Side-chain changes in a minibinder against a bacterial chorismate mutase domain-containing protein

The target, a bacterial chorismate mutase domain-containing protein or one domain of it: MPAINNLNQLAHLRAEIDKVDEKIIEILAEMQGKFKRRGAGSKPEVEKVQQVFEKLPVAGGDILREEFISKVIEIVVRDLSLESAIYSFPNVAQEINKLLQLIKARMEISIAAGEVKKERGLSIFNKERERIVKGQWMLAATEKNLDGFFFHDVIEALLLESRLLQFKIKERQ

The starting binder, 63 residues long: SNSREILKELYEKLFEVEDDDDDDDDDNDETKAEVSSVARQMLNDGSISESQYRQVIRFADRV

The site is a mostly helical surface of the target. Its hydrophobic residues, including M138, L139 and F149, lie among polar ones such as R131, K134, T142, E143 and H152. From the binder's helix 1, L7, K8, Y11 and F15 cover the area around M138 and L139, while R4, E18 and D19 form salt bridges. Helix 3 brings Q52 and Q55 to the target's T142, and F59 and R62 to its F149.

Nothing here is measured in a laboratory: the structures are computed, and each outcome is judged from the predicted interface. Each round modifies the current lead, which at first is the starting binder.

Round 1 makes F59L in helix 3, and predicted affinity is about the same. The phenylalanine rests against the target's M138, F149 and H152, whereas leucine only grazes M138 and F149. A smaller hydrophobic residue seems adequate, perhaps helped by a new hydrogen bond from binder Q52 to the backbone of target T142. The change is not kept.

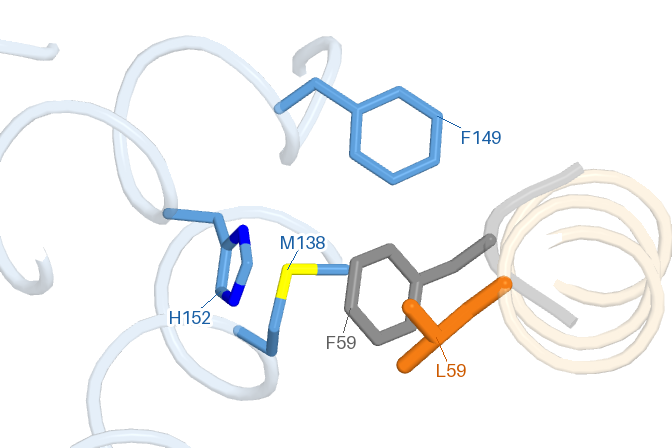
F59L is shown with the old side chain in gray, the new one in orange and target residues M138, F149 and H152 in blue. Here and below, any dashes link polar atoms that lie close in one sampled model; the text counts only contacts that most of the models share.

Round 2 tries E12F in helix 1, and predicted binding is weaker. Glutamate touches the target's I132, and the ring extends this to E128 and R131. Those added neighbours are charged, so they may be poor partners for a hydrophobic group. E12 stays.

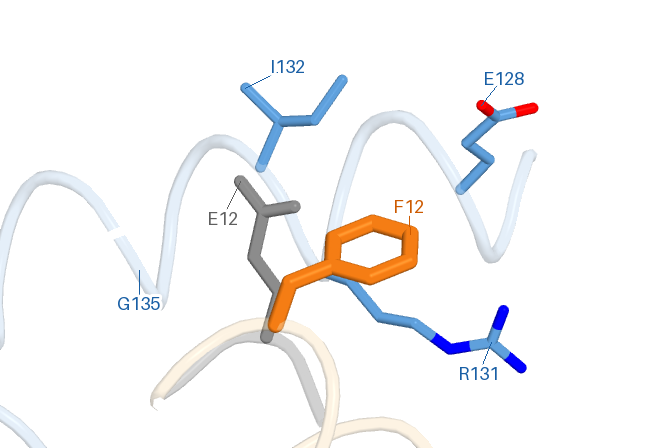
E12F is shown beside target residues E128, R131 and I132.

In round 3, L7H in helix 1 makes predicted affinity fall sharply. Leucine lies against the target's L139, but with histidine the binder has no reliably predicted placement. A polar ring probably substitutes badly in this pairing of two leucines, and L7 is retained.

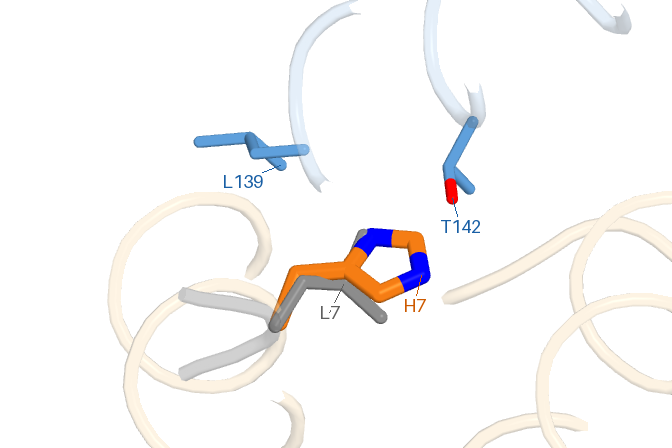
L7H is shown with target residues L139 and T142.

Round 4 introduces K8I in helix 1, and predicted affinity falls. Lysine stretches along the target's G135, Q136 and L139, while isoleucine keeps only G135 and Q136. Its branch close to the backbone may fit less easily than lysine's flexible chain. The change is dropped.

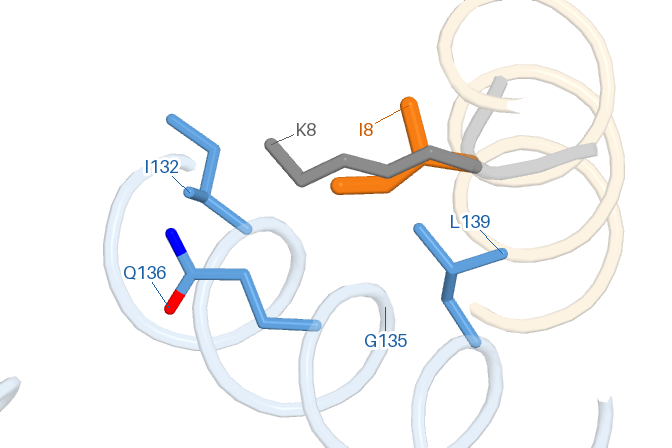
K8I is shown near target residues G135, Q136 and L139.

With K8S in round 5, predicted binding weakens. Serine loses the target's G135 and Q136 and scarcely reaches L139. It is probably too short to replace the packing of lysine's hydrocarbon stem, and the current lead stands.

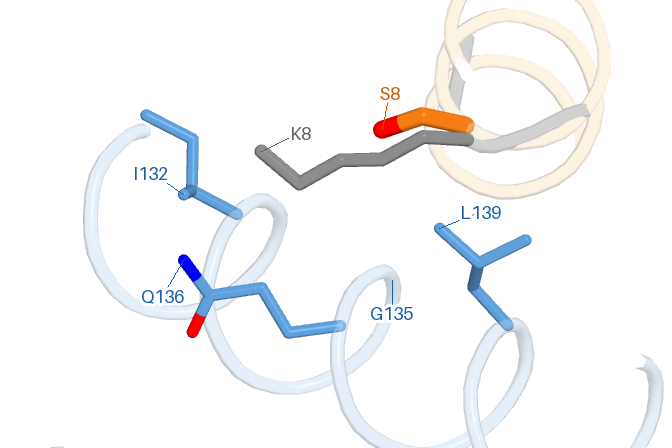
K8S is shown near target residues G135, Q136 and L139.

Round 6 combines F15W/D19L/F59Y across both helices, and predicted binding is much weaker. In the current lead, F15 spans the target's R131, K134, G135, M138 and H152, D19 forms salt bridges with R131 and K134, and F59 covers M138, F149 and H152. The variant enlarges both aromatic residues and removes the charge behind those bridges. Its position on the target is uncertain, and no single change can be blamed. None is kept.

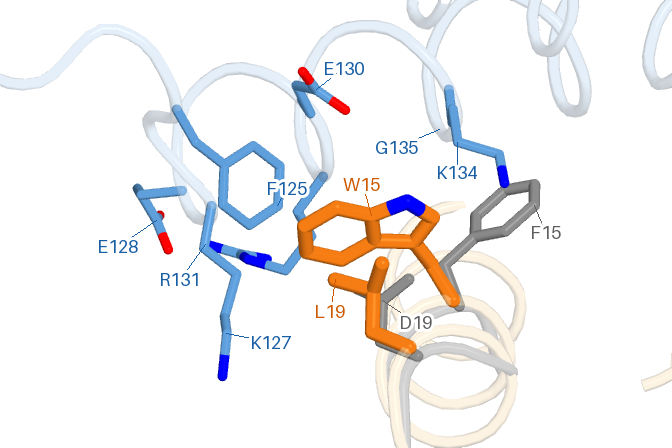
F15W and D19L are shown with target residues including R131, K134 and G135.

Round 7 combines K8L/Q52M/R62F across both helices, and predicted binding is stronger. L8 keeps lysine's contacts with the target's G135 and Q136, though not L139. M52 takes over glutamine's contact with T142, and F62 replaces arginine against F149, pairing two aromatic rings. Binder R58 also gains a salt bridge with target D147 and contact with F149. More hydrophobic packing may explain the gain, but the contributions cannot be separated. This variant becomes the current lead.

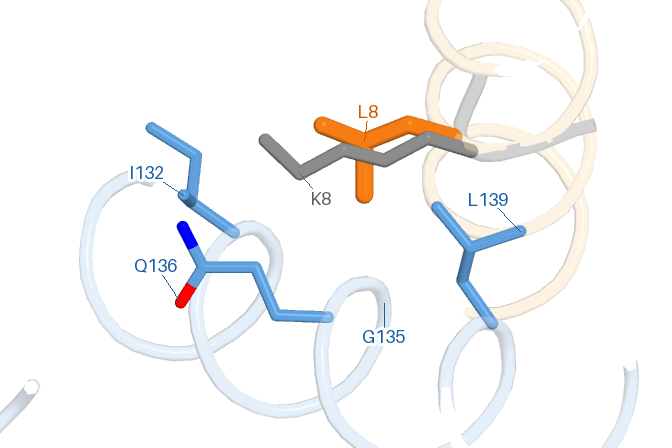
K8L is shown near target residues G135, Q136 and L139.

In round 8, F59Y alone sends predicted affinity steeply down. Tyrosine keeps the target's M138 and H152, adds F149 and forms a hydrogen bond to H152, while binder D19 loses its salt bridge with target K134. That loss, or the cost of taking a hydroxyl out of water, may outweigh the new contacts. F59 remains.

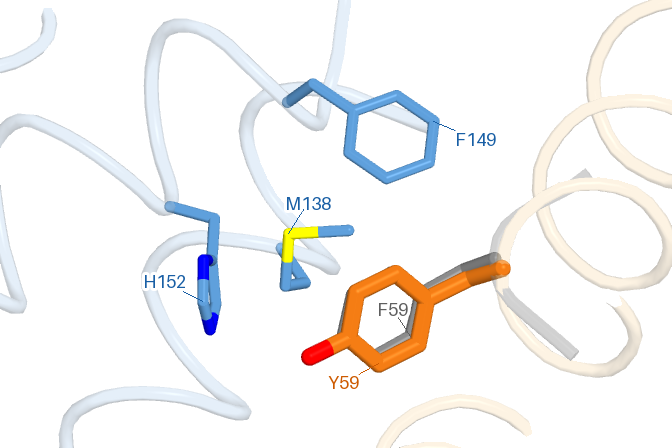
F59Y is shown among target residues M138, F149 and H152.

Round 9 makes S51A in helix 3, leaving predicted affinity essentially unchanged. Both serine and alanine merely brush the target's loop residue N145, so the hydroxyl appears to matter little at this edge of the site. The current lead keeps S51.

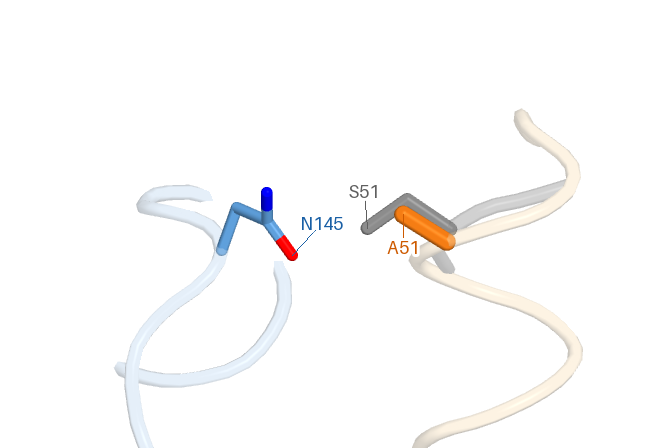
S51A is shown next to target residue N145.

Round 10 tries Q55H in helix 3, and predicted affinity rises. Histidine preserves glutamine's hydrogen bond to the backbone of target L146 and adds packing against T142 and N145. A compact polar ring seems to suit the place where the target's helix turns into a loop, even though binder R58 loses its salt bridge with D147. The change joins the current lead.

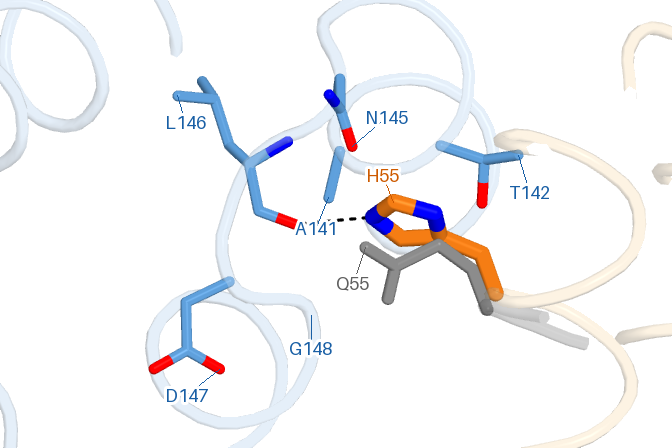
Q55H is shown with target residues including T142, N145 and L146.

With L8Y in round 11, predicted binding is weaker. Tyrosine retains the target's G135 and Q136, reaches I132 and forms a hydrogen bond to its backbone. Binder E12 meanwhile loses contact with I132, so the larger ring may gain its place at a neighbour's expense. L8 stays.

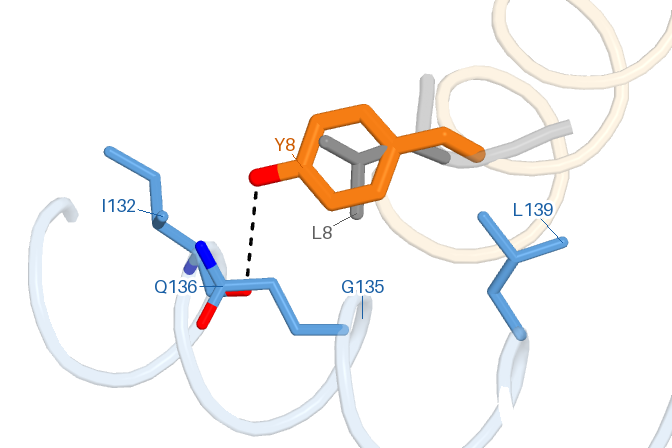
L8Y is shown beside target residues I132, G135 and Q136.

Round 12 introduces H55W, and predicted affinity drops greatly. Tryptophan gives up histidine's contacts with the target's T142 and N145 and its hydrogen bond to the L146 backbone, lying instead against M138, G148, F149 and H152. It is probably too bulky to make the bond that glutamine and histidine share. H55 is retained.

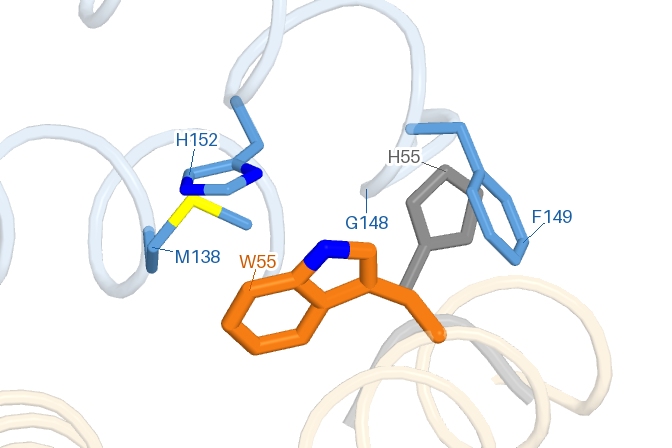
H55W is shown with target residues M138, G148, F149 and H152, with the old binder laid onto the new pose.

In round 13, Y11H in helix 1 makes predicted binding much weaker. Like tyrosine, histidine touches the target's M138 and L139 and forms a hydrogen bond to T142, and it also reaches G135. Its own contacts therefore do not explain the result. Elsewhere, binder H55 loses its bond to the L146 backbone and F59 loses H152, which suggests that tyrosine helps seat helix 3. Y11 stays.

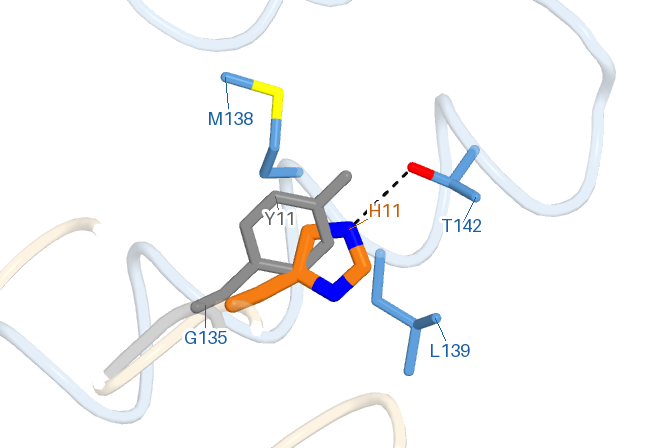
Y11H is shown among target residues G135, M138, L139 and T142.

Round 14 makes L7E, and predicted affinity falls a long way. Leucine's contact with target L139 gives way to a complex that cannot be modelled with confidence. Burying a carboxylate against a hydrophobic side chain would probably be costly. The change is discarded.

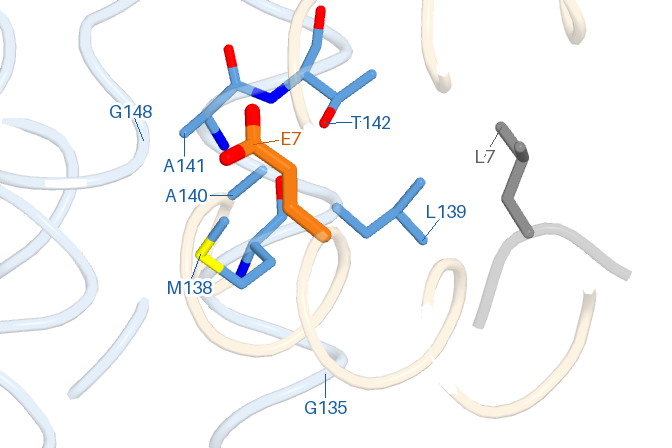
L7E is shown laid onto the earlier design's pose, near target residues including M138, L139 and T142.

Round 15 tries F15E in helix 1, and predicted affinity holds about level. Glutamate loses the ring's contacts with the target's G135 and M138 but still touches R131, and it forms a salt bridge with K134 and a hydrogen bond to H152. These polar gains may offset both the lost packing and the nearby negative charge of target E156. The current lead keeps F15.

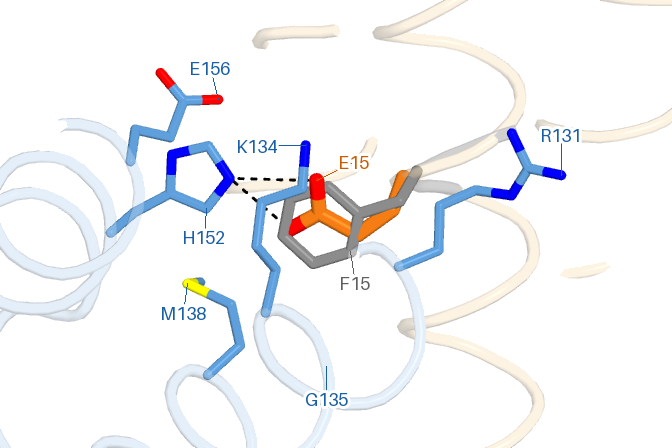
F15E is shown with target residues including K134, H152 and E156.

Round 16 combines Y11R/F59L/F62M, and predicted binding is far weaker. The changes remove the aromatic rings that meet the target's M138, L139, H152 and F149, and no dependable binding arrangement emerges. Since F59L was tolerated in the starting binder and Y11H fared badly, arginine beside M138 and L139 is a plausible cause, though it is not tested alone. All three are dropped.

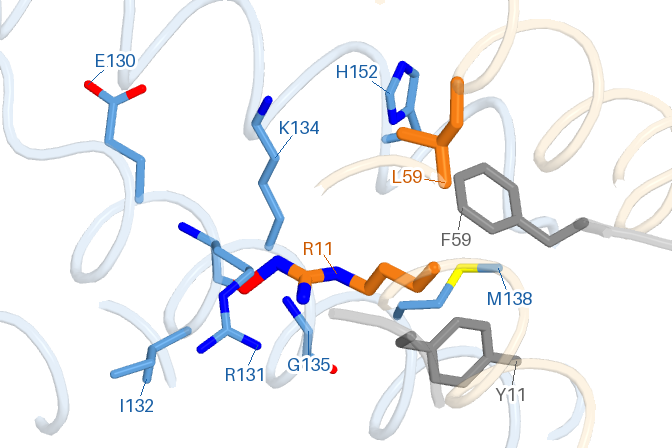
Y11R and F59L are shown with target residues including G135, M138 and H152.

With F59Q in round 17, predicted affinity falls. Glutamine leaves the target's M138 and H152 for F149 and a hydrogen bond to the G148 backbone. The binder shifts, so that its R4 loses the salt bridge with E143 and its Y11 loses L139. A nonpolar residue at position 59 may help hold the helices in register, and F59 stays.

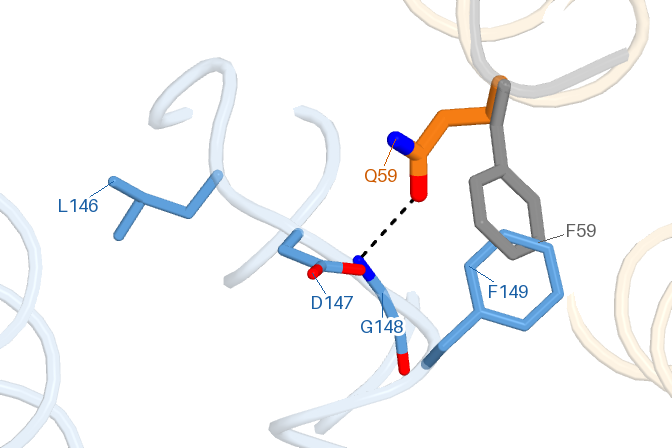
F59Q is shown with target residues L146, D147, G148 and F149, with the old binder laid onto the new pose.

Round 18 introduces L7Q, and predicted binding is much weaker. Glutamine touches the target's L139 just as leucine does, so the contacts alone offer no explanation. Together with histidine and glutamate, it suggests that this contact needs to be hydrophobic. L7 is retained.

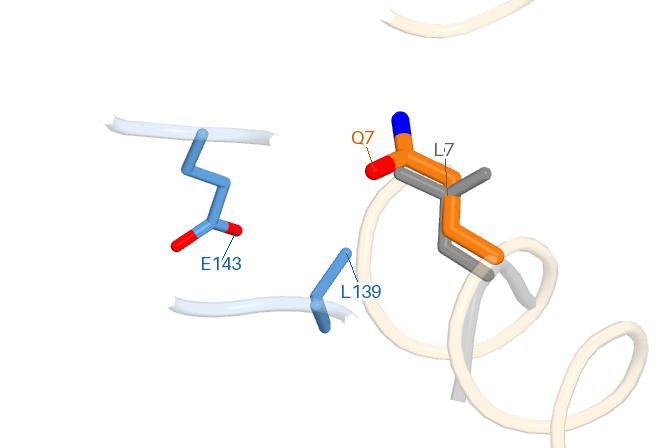
L7Q is shown beside target residues L139 and E143.

The best design overall is the lead from round 10, carrying K8L/Q52M/Q55H/R62F. Its interface is modelled with confidence, and its predicted binding is stronger than that of the starting binder.

Its sequence is: SNSREILLELYEKLFEVEDDDDDDDDDNDETKAEVSSVARQMLNDGSISESMYRHVIRFADFV

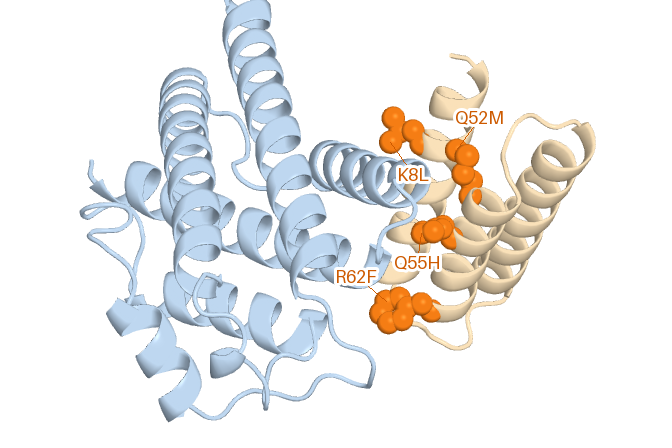
The whole final complex is shown with the target in pale blue, the binder in pale orange and the side chains of K8L/Q52M/Q55H/R62F as orange spheres.

For this target, the predictions favor a hydrophobic centre in which binder positions 7, 11 and 59 cover the target's M138 and L139. Position 7 does best with leucine, and position 11 with tyrosine, which combines packing with a hydrogen bond to T142. Position 59 takes phenylalanine or, at least in the starting binder, leucine. Beside this centre, they favor histidine at position 55, compact enough to bond to the target's L146 backbone while lying against T142 and N145. Binder residues L8, M52 and F62 are favored as a set. Position 15 accepts either phenylalanine or glutamate, and position 51 either serine or alanine.

The predictions disfavor polar or charged residues at position 7, histidine at 11, a hydroxyl or amide at 59, tryptophan at 55, phenylalanine at 12, and isoleucine, serine or tyrosine at 8. Several of those changes add contacts and still lower predicted affinity, so a new contact is best judged by its chemistry and by what it displaces.